The target is a RidA family protein from Euryarchaeota.

Target sequence: MTVVIHPKNMPDTVSRGYSQARIDKGHISISGMVGRVGEFKPVGADMTSQARQAFANIETILAEMDKNLSDISKVTSYLIEPRKHLQEYSDVWKEVFTEEPYPCHTLIGVHQLVQEAYLVEIDVEIASG

Starting binder sequence: MKNVKYNEEVKKEIIKAIKKLIKKIKFKAKQKVLEDFIEDLEKAKDDESFYNVLDIVKLNIENTFINYYKKKDEADEEAQKLLDLLKKYLS

All structures and binding effects here come from a structure prediction model, so they are presumably sensible estimates, but none has been measured.

## Mutant 1: position 36

Changing binder Asp36 to Thr is predicted to improve binding greatly, and this mutant becomes the current lead. A salt bridge with target Arg52 gives way to a hydrogen bond. That exchange hardly explains so large a gain, so adjustments elsewhere may contribute: binder Lys28 gains hydrogen bonds to target Glu59 and Thr98, although binder Lys30 loses its salt bridge to that glutamate.

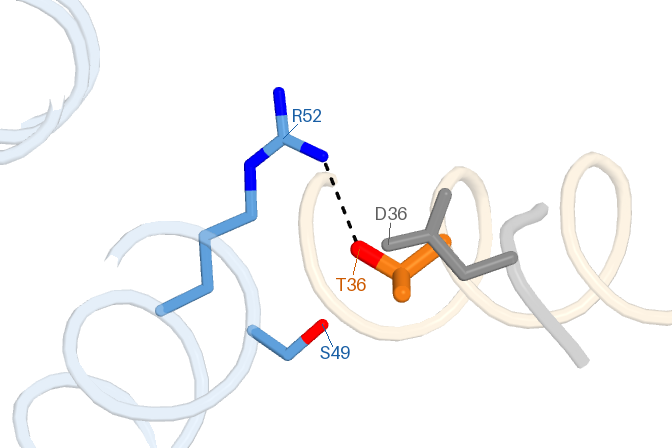
Binder Asp36 to Thr beside target Ser49 and Arg52, with the old side chain gray, the new one orange and target residues blue. Each close-up shows one of several predicted models, with close polar atoms joined by dashes; the text goes by what most predictions agree on, which may be fewer bonds.

## Mutant 2: position 59

Binder Leu59 to Arg is strongly disfavored by the calculation and is discarded. Leucine rests against target Val37 and Lys41, whereas the arginine mutant cannot be placed reliably. Plausibly, the substitution spoils a hydrophobic contact and brings a positive charge too near the lysine.

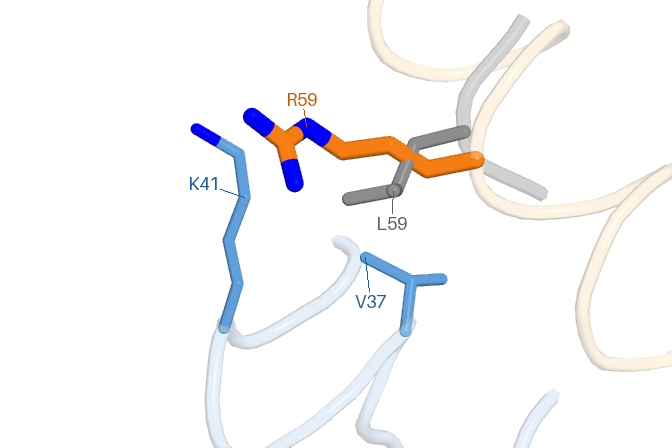
Binder Leu59 to Arg, with target Val37 and Lys41.

## Mutant 3: positions 27 and 30

Together, binder Phe27 to Gly and Lys30 to His are predicted to improve binding, and both enter the current lead. Glycine gives up most of phenylalanine's contact with target Glu59 and Ala63. Histidine keeps lysine's hydrogen bonds to target Glu59 and Thr60 and adds one to the backbone of target Ala56. The benefit could come from this closer fit, a more flexible loop, or both.

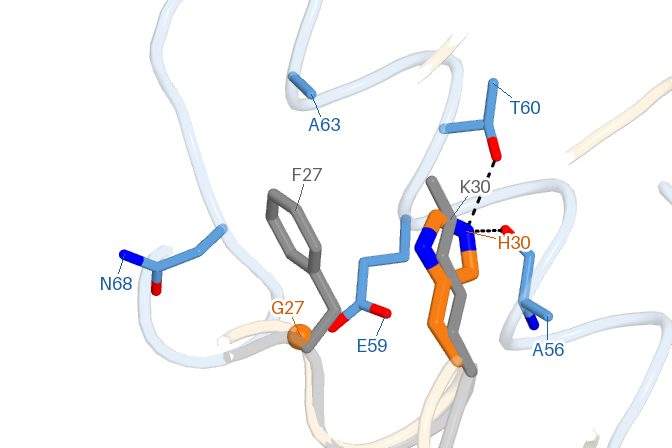
Binder Phe27 to Gly and Lys30 to His, with target Ala56, Glu59, Thr60 and Ala63.

## Mutant 4: positions 28 and 56

Binder Lys28 to Ile with Ile56 to Leu leaves predicted binding about the same, so neither is kept. Position 28 trades a hydrogen bond to target Thr98 for contact with target Val96, while its backbone bond to target Glu59 survives. The new leucine touches target Lys41 but misses target Val43. Gains and losses may cancel.

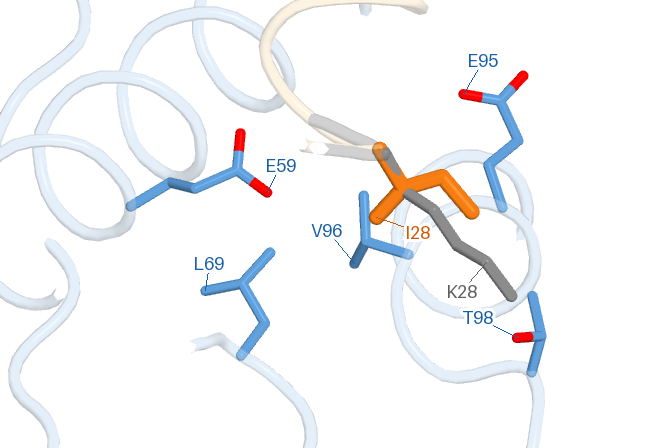
Binder Lys28 to Ile, with target Glu59, Val96 and Thr98.

## Mutant 5: position 27

Binder Gly27 to Val is predicted to impair binding severely, and glycine stays. Valine makes more contact with target Glu59, but binder Lys28 loses its hydrogen bonds to target Glu59 and Thr98, and binder Ala29 leaves target Phe55. A side chain that branches next to the backbone probably constrains the loop and displaces its neighbors.

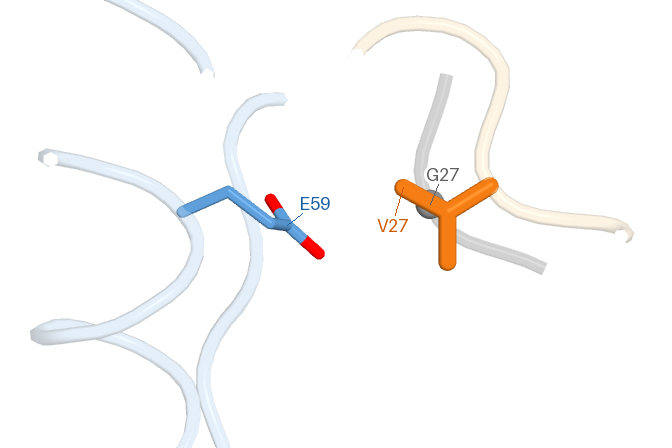
Binder Gly27 to Val, with target Glu59.

## Mutant 6: positions 29 and 63

The binder pair Ala29 to Lys and Asn63 to Ser is heavily disfavored by the calculation, and the current lead stands. There, alanine nestles against target Phe55, Ala56 and Glu59, while asparagine meets target Asn9 and Gly38. The mutant has no dependable binding geometry. Crowding by the long lysine is plausible, but its effect cannot be separated from the serine's.

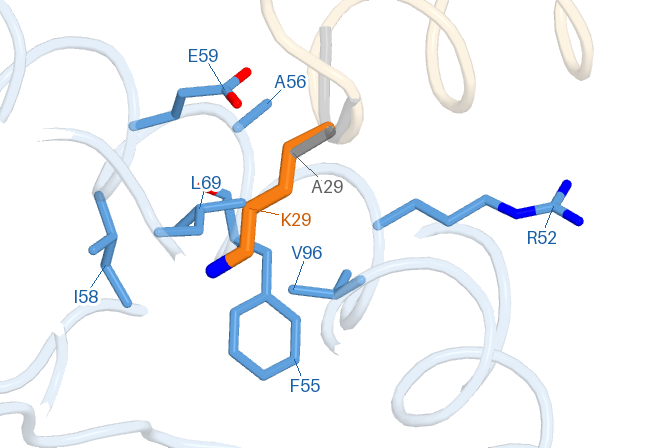
Binder Ala29 to Lys, overlaid on the current lead's pose, with target Phe55, Ala56, Glu59 and their neighbors.

## Mutant 7: positions 30 and 56

Combining binder His30 to Gln with Ile56 to Gly is predicted to impair binding sharply, so both are dropped. Of histidine's contacts, glutamine retains only the backbone hydrogen bond to target Glu59. Glycine loses isoleucine's hold on target Lys41 and Val43. The binder shifts, and its Asp55 loses a salt bridge to target Lys41, perhaps because both contacting helices lose support at once.

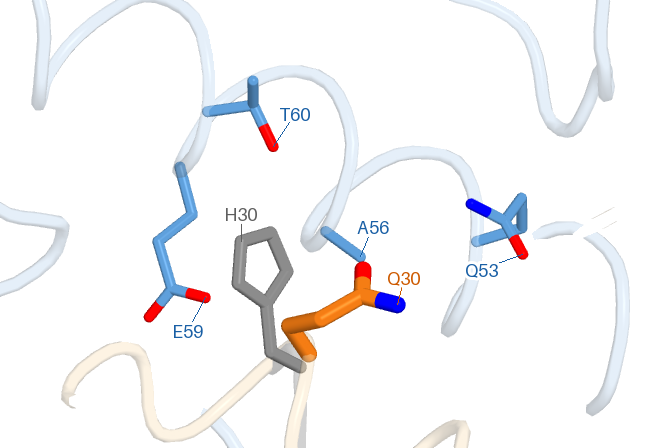
Binder His30 to Gln, with target Gln53, Ala56, Glu59 and Thr60.

## Mutant 8: positions 29, 63 and 64

Binder Ala29 to His, Asn63 to Gln and Thr64 to Gln are jointly disfavored by the calculation and go no further. Histidine reaches target Arg52, Leu69 and Val96, and binder Gln63 bonds to target Arg36, Gly38 and Asn57, while position 64 remains marginal. However, binder residues 28 to 30 lose their backbone hydrogen bonds to target Glu59, which may outweigh the additions.

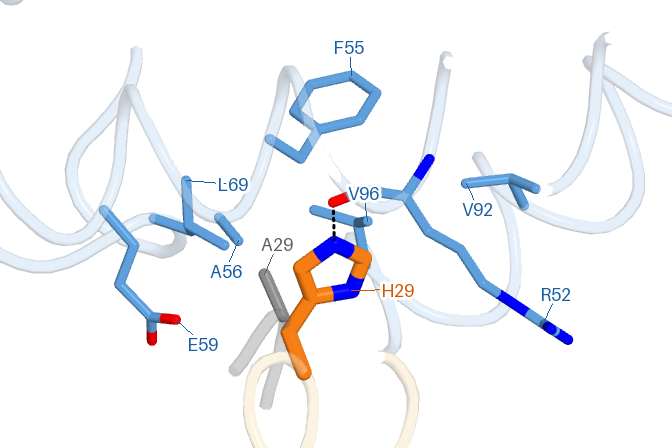
Binder Ala29 to His, with target Arg52, Phe55, Glu59, Leu69 and Val96.

## Mutant 9: position 62

With binder Glu62 to Arg, predicted binding is essentially unchanged, and glutamate stays. A glancing contact with target Asn9 becomes a backbone hydrogen bond, which needs no particular side chain. Any benefit may be offset as binder Lys32 approaches the similarly charged target Arg52 and binder Asp55 loses its salt bridge to target Lys41.

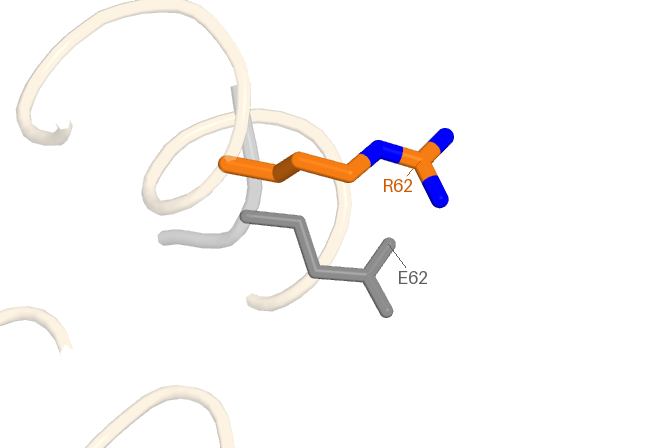
Binder Glu62 to Arg, with no target residue near enough to draw.

## Mutant 10: position 32

Binder Lys32 to Leu is favored by the calculation and joins the current lead. Both side chains lie against target Arg52 and Glu95, so no new partner explains the gain. A reasonable inference is that leucine covers the nonpolar stems of these residues without placing a positive charge beside the arginine.

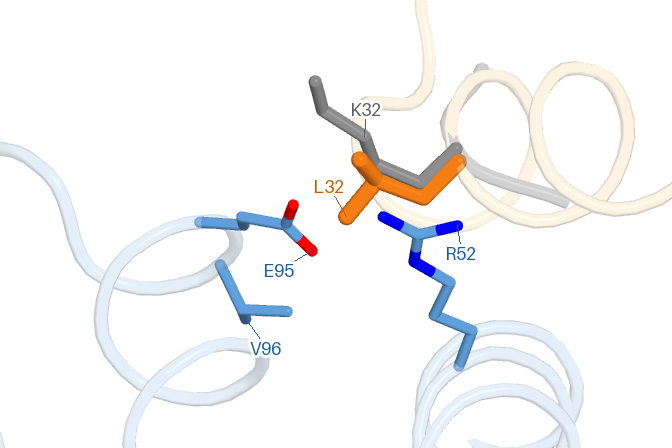
Binder Lys32 to Leu, with target Arg52, Glu95 and Val96.

## Mutant 11: positions 35 and 37

Binder Glu35 to Leu plus Phe37 to His is predicted to improve binding, and both are carried forward. Position 35 makes no consistent target contact before or after. Histidine only grazes target Val43, where phenylalanine has no lasting contact. The contacts do not explain this gain.

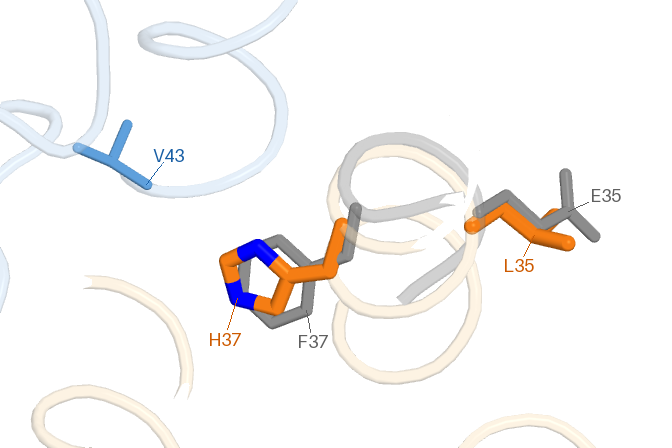
Binder Glu35 to Leu and Phe37 to His, with target Val43.

## Mutant 12: positions 27, 60 and 63

As a group, binder Gly27 to Arg, Asn60 to Asp and Asn63 to Gly are predicted to impair binding, and none is retained. Arginine adds contacts with target Glu59, Ala63 and the Lys67 backbone. Aspartate preserves asparagine's contacts with target Val37 and Gln53, while the new glycine loses touch with target Gly38. Possible costs include a stiffer loop and a partly buried negative charge.

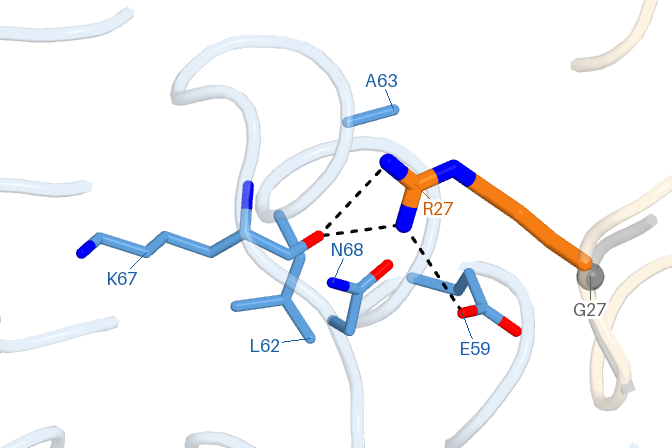
Binder Gly27 to Arg, with target Glu59, Ala63 and Lys67.

## Mutant 13: position 64

Binder Thr64 to Asn is neutral in the calculation, leaving the current lead in place. Threonine only brushes the target, whereas asparagine hydrogen-bonds to target Asn57 and Thr60. Losses elsewhere may balance this, including the salt bridge from binder Glu39 to target Arg52 and the contact between binder Thr36 and target Ser49.

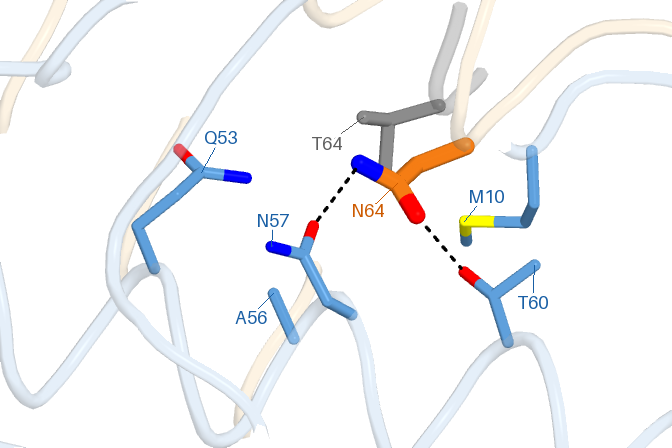
Binder Thr64 to Asn, with target Gln53, Asn57 and Thr60.

## Mutant 14: position 63

On its own, binder Asn63 to Gly makes little difference to predicted binding and is not adopted. Contact with target Gly38 disappears, as does the salt bridge between binder Glu39 and target Arg52, so neither seems essential. This also suggests that the penalty in mutant 12 involves binder position 27, position 60 or both.

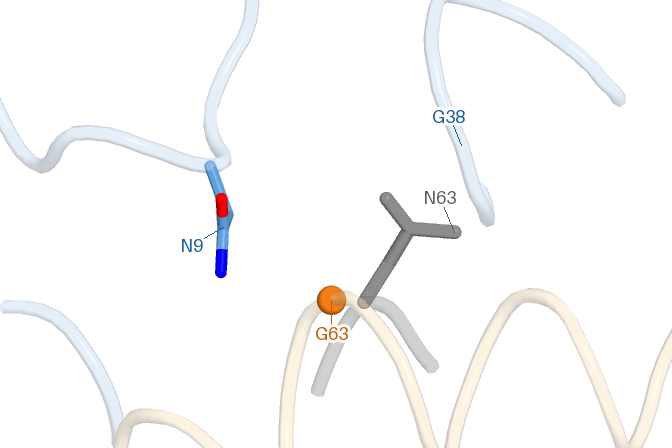
Binder Asn63 to Gly, with target Asn9 and Gly38.

## Mutant 15: positions 29 and 62

Binder Ala29 to Arg with Glu62 to Pro is strongly disfavored by the calculation and is set aside. Arginine gains a salt bridge to target Glu59, but the backbone hydrogen bonds linking binder residues 28 to 30 to that glutamate vanish, as in mutant 8. Bulk at position 29 again looks costly. Proline, like the glutamate it replaces, scarcely meets target Asn9, though it could also distort its helix.

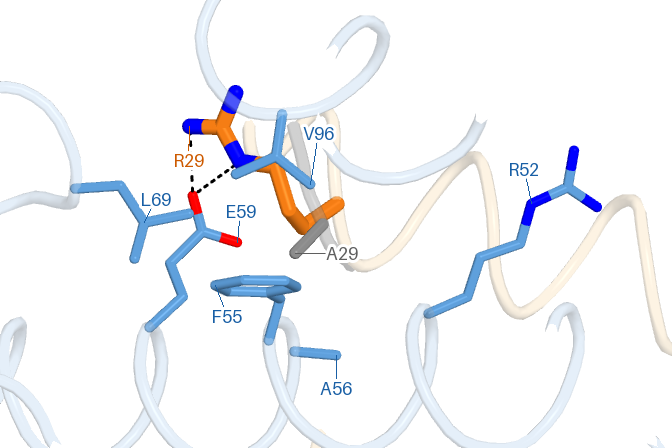
Binder Ala29 to Arg, with target Ala56, Glu59, Leu69 and Val96.

## Mutant 16: positions 32 and 64

Changing binder Leu32 to Arg and Thr64 to Lys is predicted to impair binding, so the current lead holds. Arginine gains a salt bridge with target Glu95, and lysine a hydrogen bond to target Asn57. Yet they sit beside target Arg52 and Arg36, respectively, where repulsion between positive charges may cost more than these bonds return.

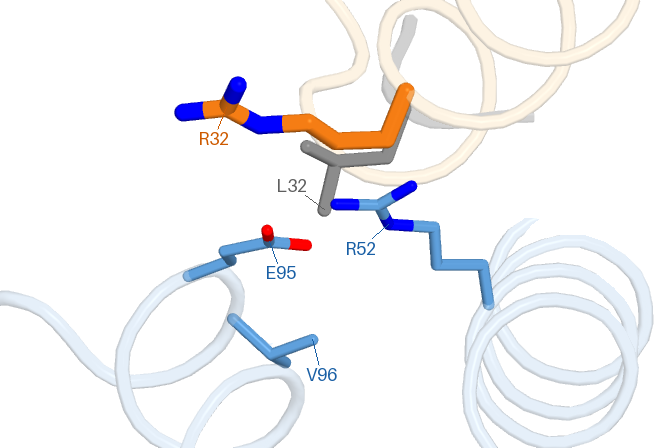
Binder Leu32 to Arg, with target Arg52, Glu95 and Val96.

## Mutant 17: positions 28 and 33

Binder Lys28 to Ile paired with Val33 to Gln is disfavored by the calculation, and neither is kept. Isoleucine preserves the backbone bond to target Glu59. Glutamine bonds to target Gln53 and touches target Ala56, but gives up valine's contact with target Arg52. Since the isoleucine also appears in the neutral mutant 4, glutamine is the likelier cause, though it is not tested alone.

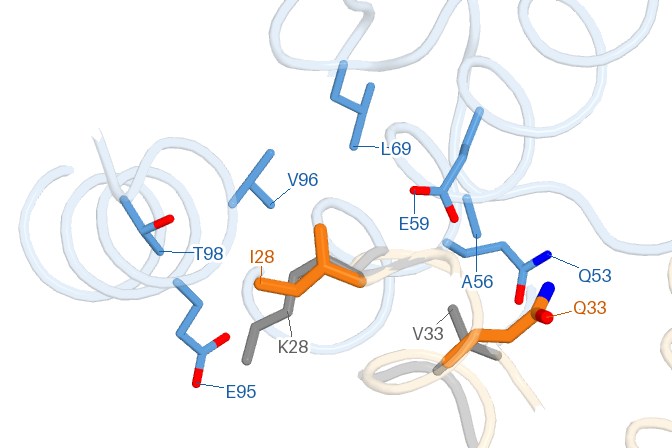
Binder Lys28 to Ile and Val33 to Gln, with target Gln53, Ala56, Glu59 and Val96.

## Mutant 18: positions 33, 64 and 68

Together, binder Val33 to Ala, Thr64 to Asn and Tyr68 to Val are predicted to improve binding, and all enter the current lead. Alanine makes lighter contact with target Arg52 and Gln53, asparagine bonds to target Asn57 and Thr60, and valine settles against target Thr60, where tyrosine has no stable contact. Binder Asn52 also gains a hydrogen bond to target Lys41. Because Thr64 to Asn alone is neutral, the gain seems to need at least one of the smaller side chains, perhaps to let the binder seat more closely.

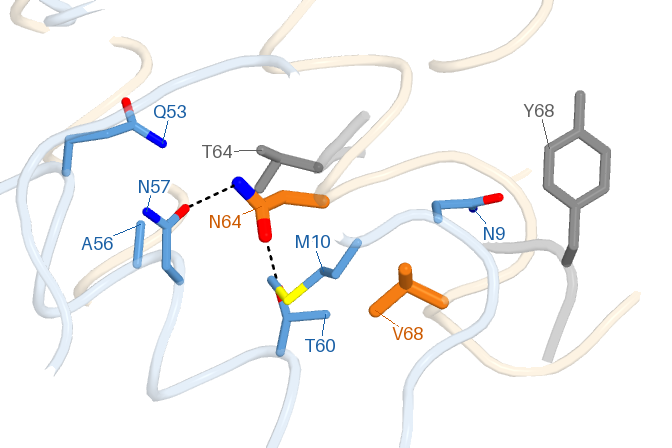
Binder Thr64 to Asn and Tyr68 to Val, with target Asn9, Gln53, Asn57 and Thr60.

## What the target wants from a binder

Mutant 18 is the best design overall. Its interface is modelled with confidence, and it is predicted to bind far better than the starting binder.

Final binder sequence: MKNVKYNEEVKKEIIKAIKKLIKKIKGKAHQLALLTHIEDLEKAKDDESFYNVLDIVKLNIENNFINVYKKKDEADEEAQKLLDLLKKYLS

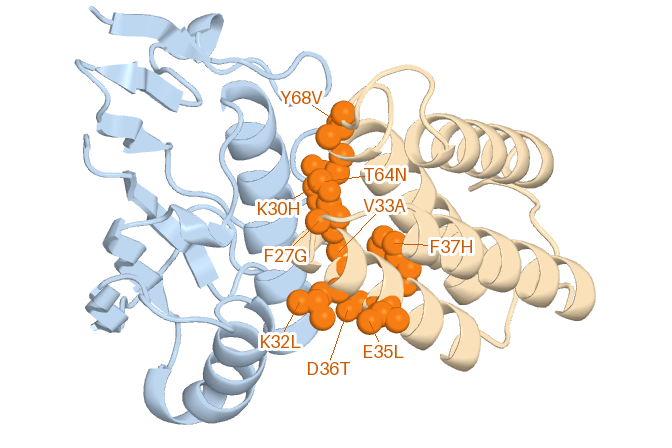
The final complex, with the target pale blue, the binder pale orange and side chains that differ from the start as orange spheres.

The predictions favor a binder whose residues 28 to 30 hold target Glu59 through backbone hydrogen bonds. The preferred arrangement has flexible glycine at binder position 27, small alanine at 29 against target Phe55 and Ala56, and histidine at 30 bonding to target Ala56 and Thr60. Around target Arg52, they favor uncharged binder side chains: leucine at 32, a small nonpolar residue at 33 and hydrogen-bonding threonine at 36.

On the next helix, the favored design uses hydrophobic binder Ile56 and Leu59 to cover the target loop from Val37 to Val43. Polar contacts flank this patch, with binder Asn52 and Asp55 meeting target Lys41, and binder Asn60 and Asn64 meeting target Gln53, Asn57 and Thr60. Binder Val68 adds a compact nonpolar contact, while binder position 62 tolerates arginine and 63 tolerates glycine.

The predictions argue against valine at binder position 27 and positive charge at 32 or 59. Less directly, through combined substitutions, they discourage bulk at 29, glutamine at 33, lysine at 64, and stripping the contacts at 30 and 56. An added hydrogen bond or salt bridge is no assurance of better predicted binding, especially when the backbone bonds to target Glu59 are lost.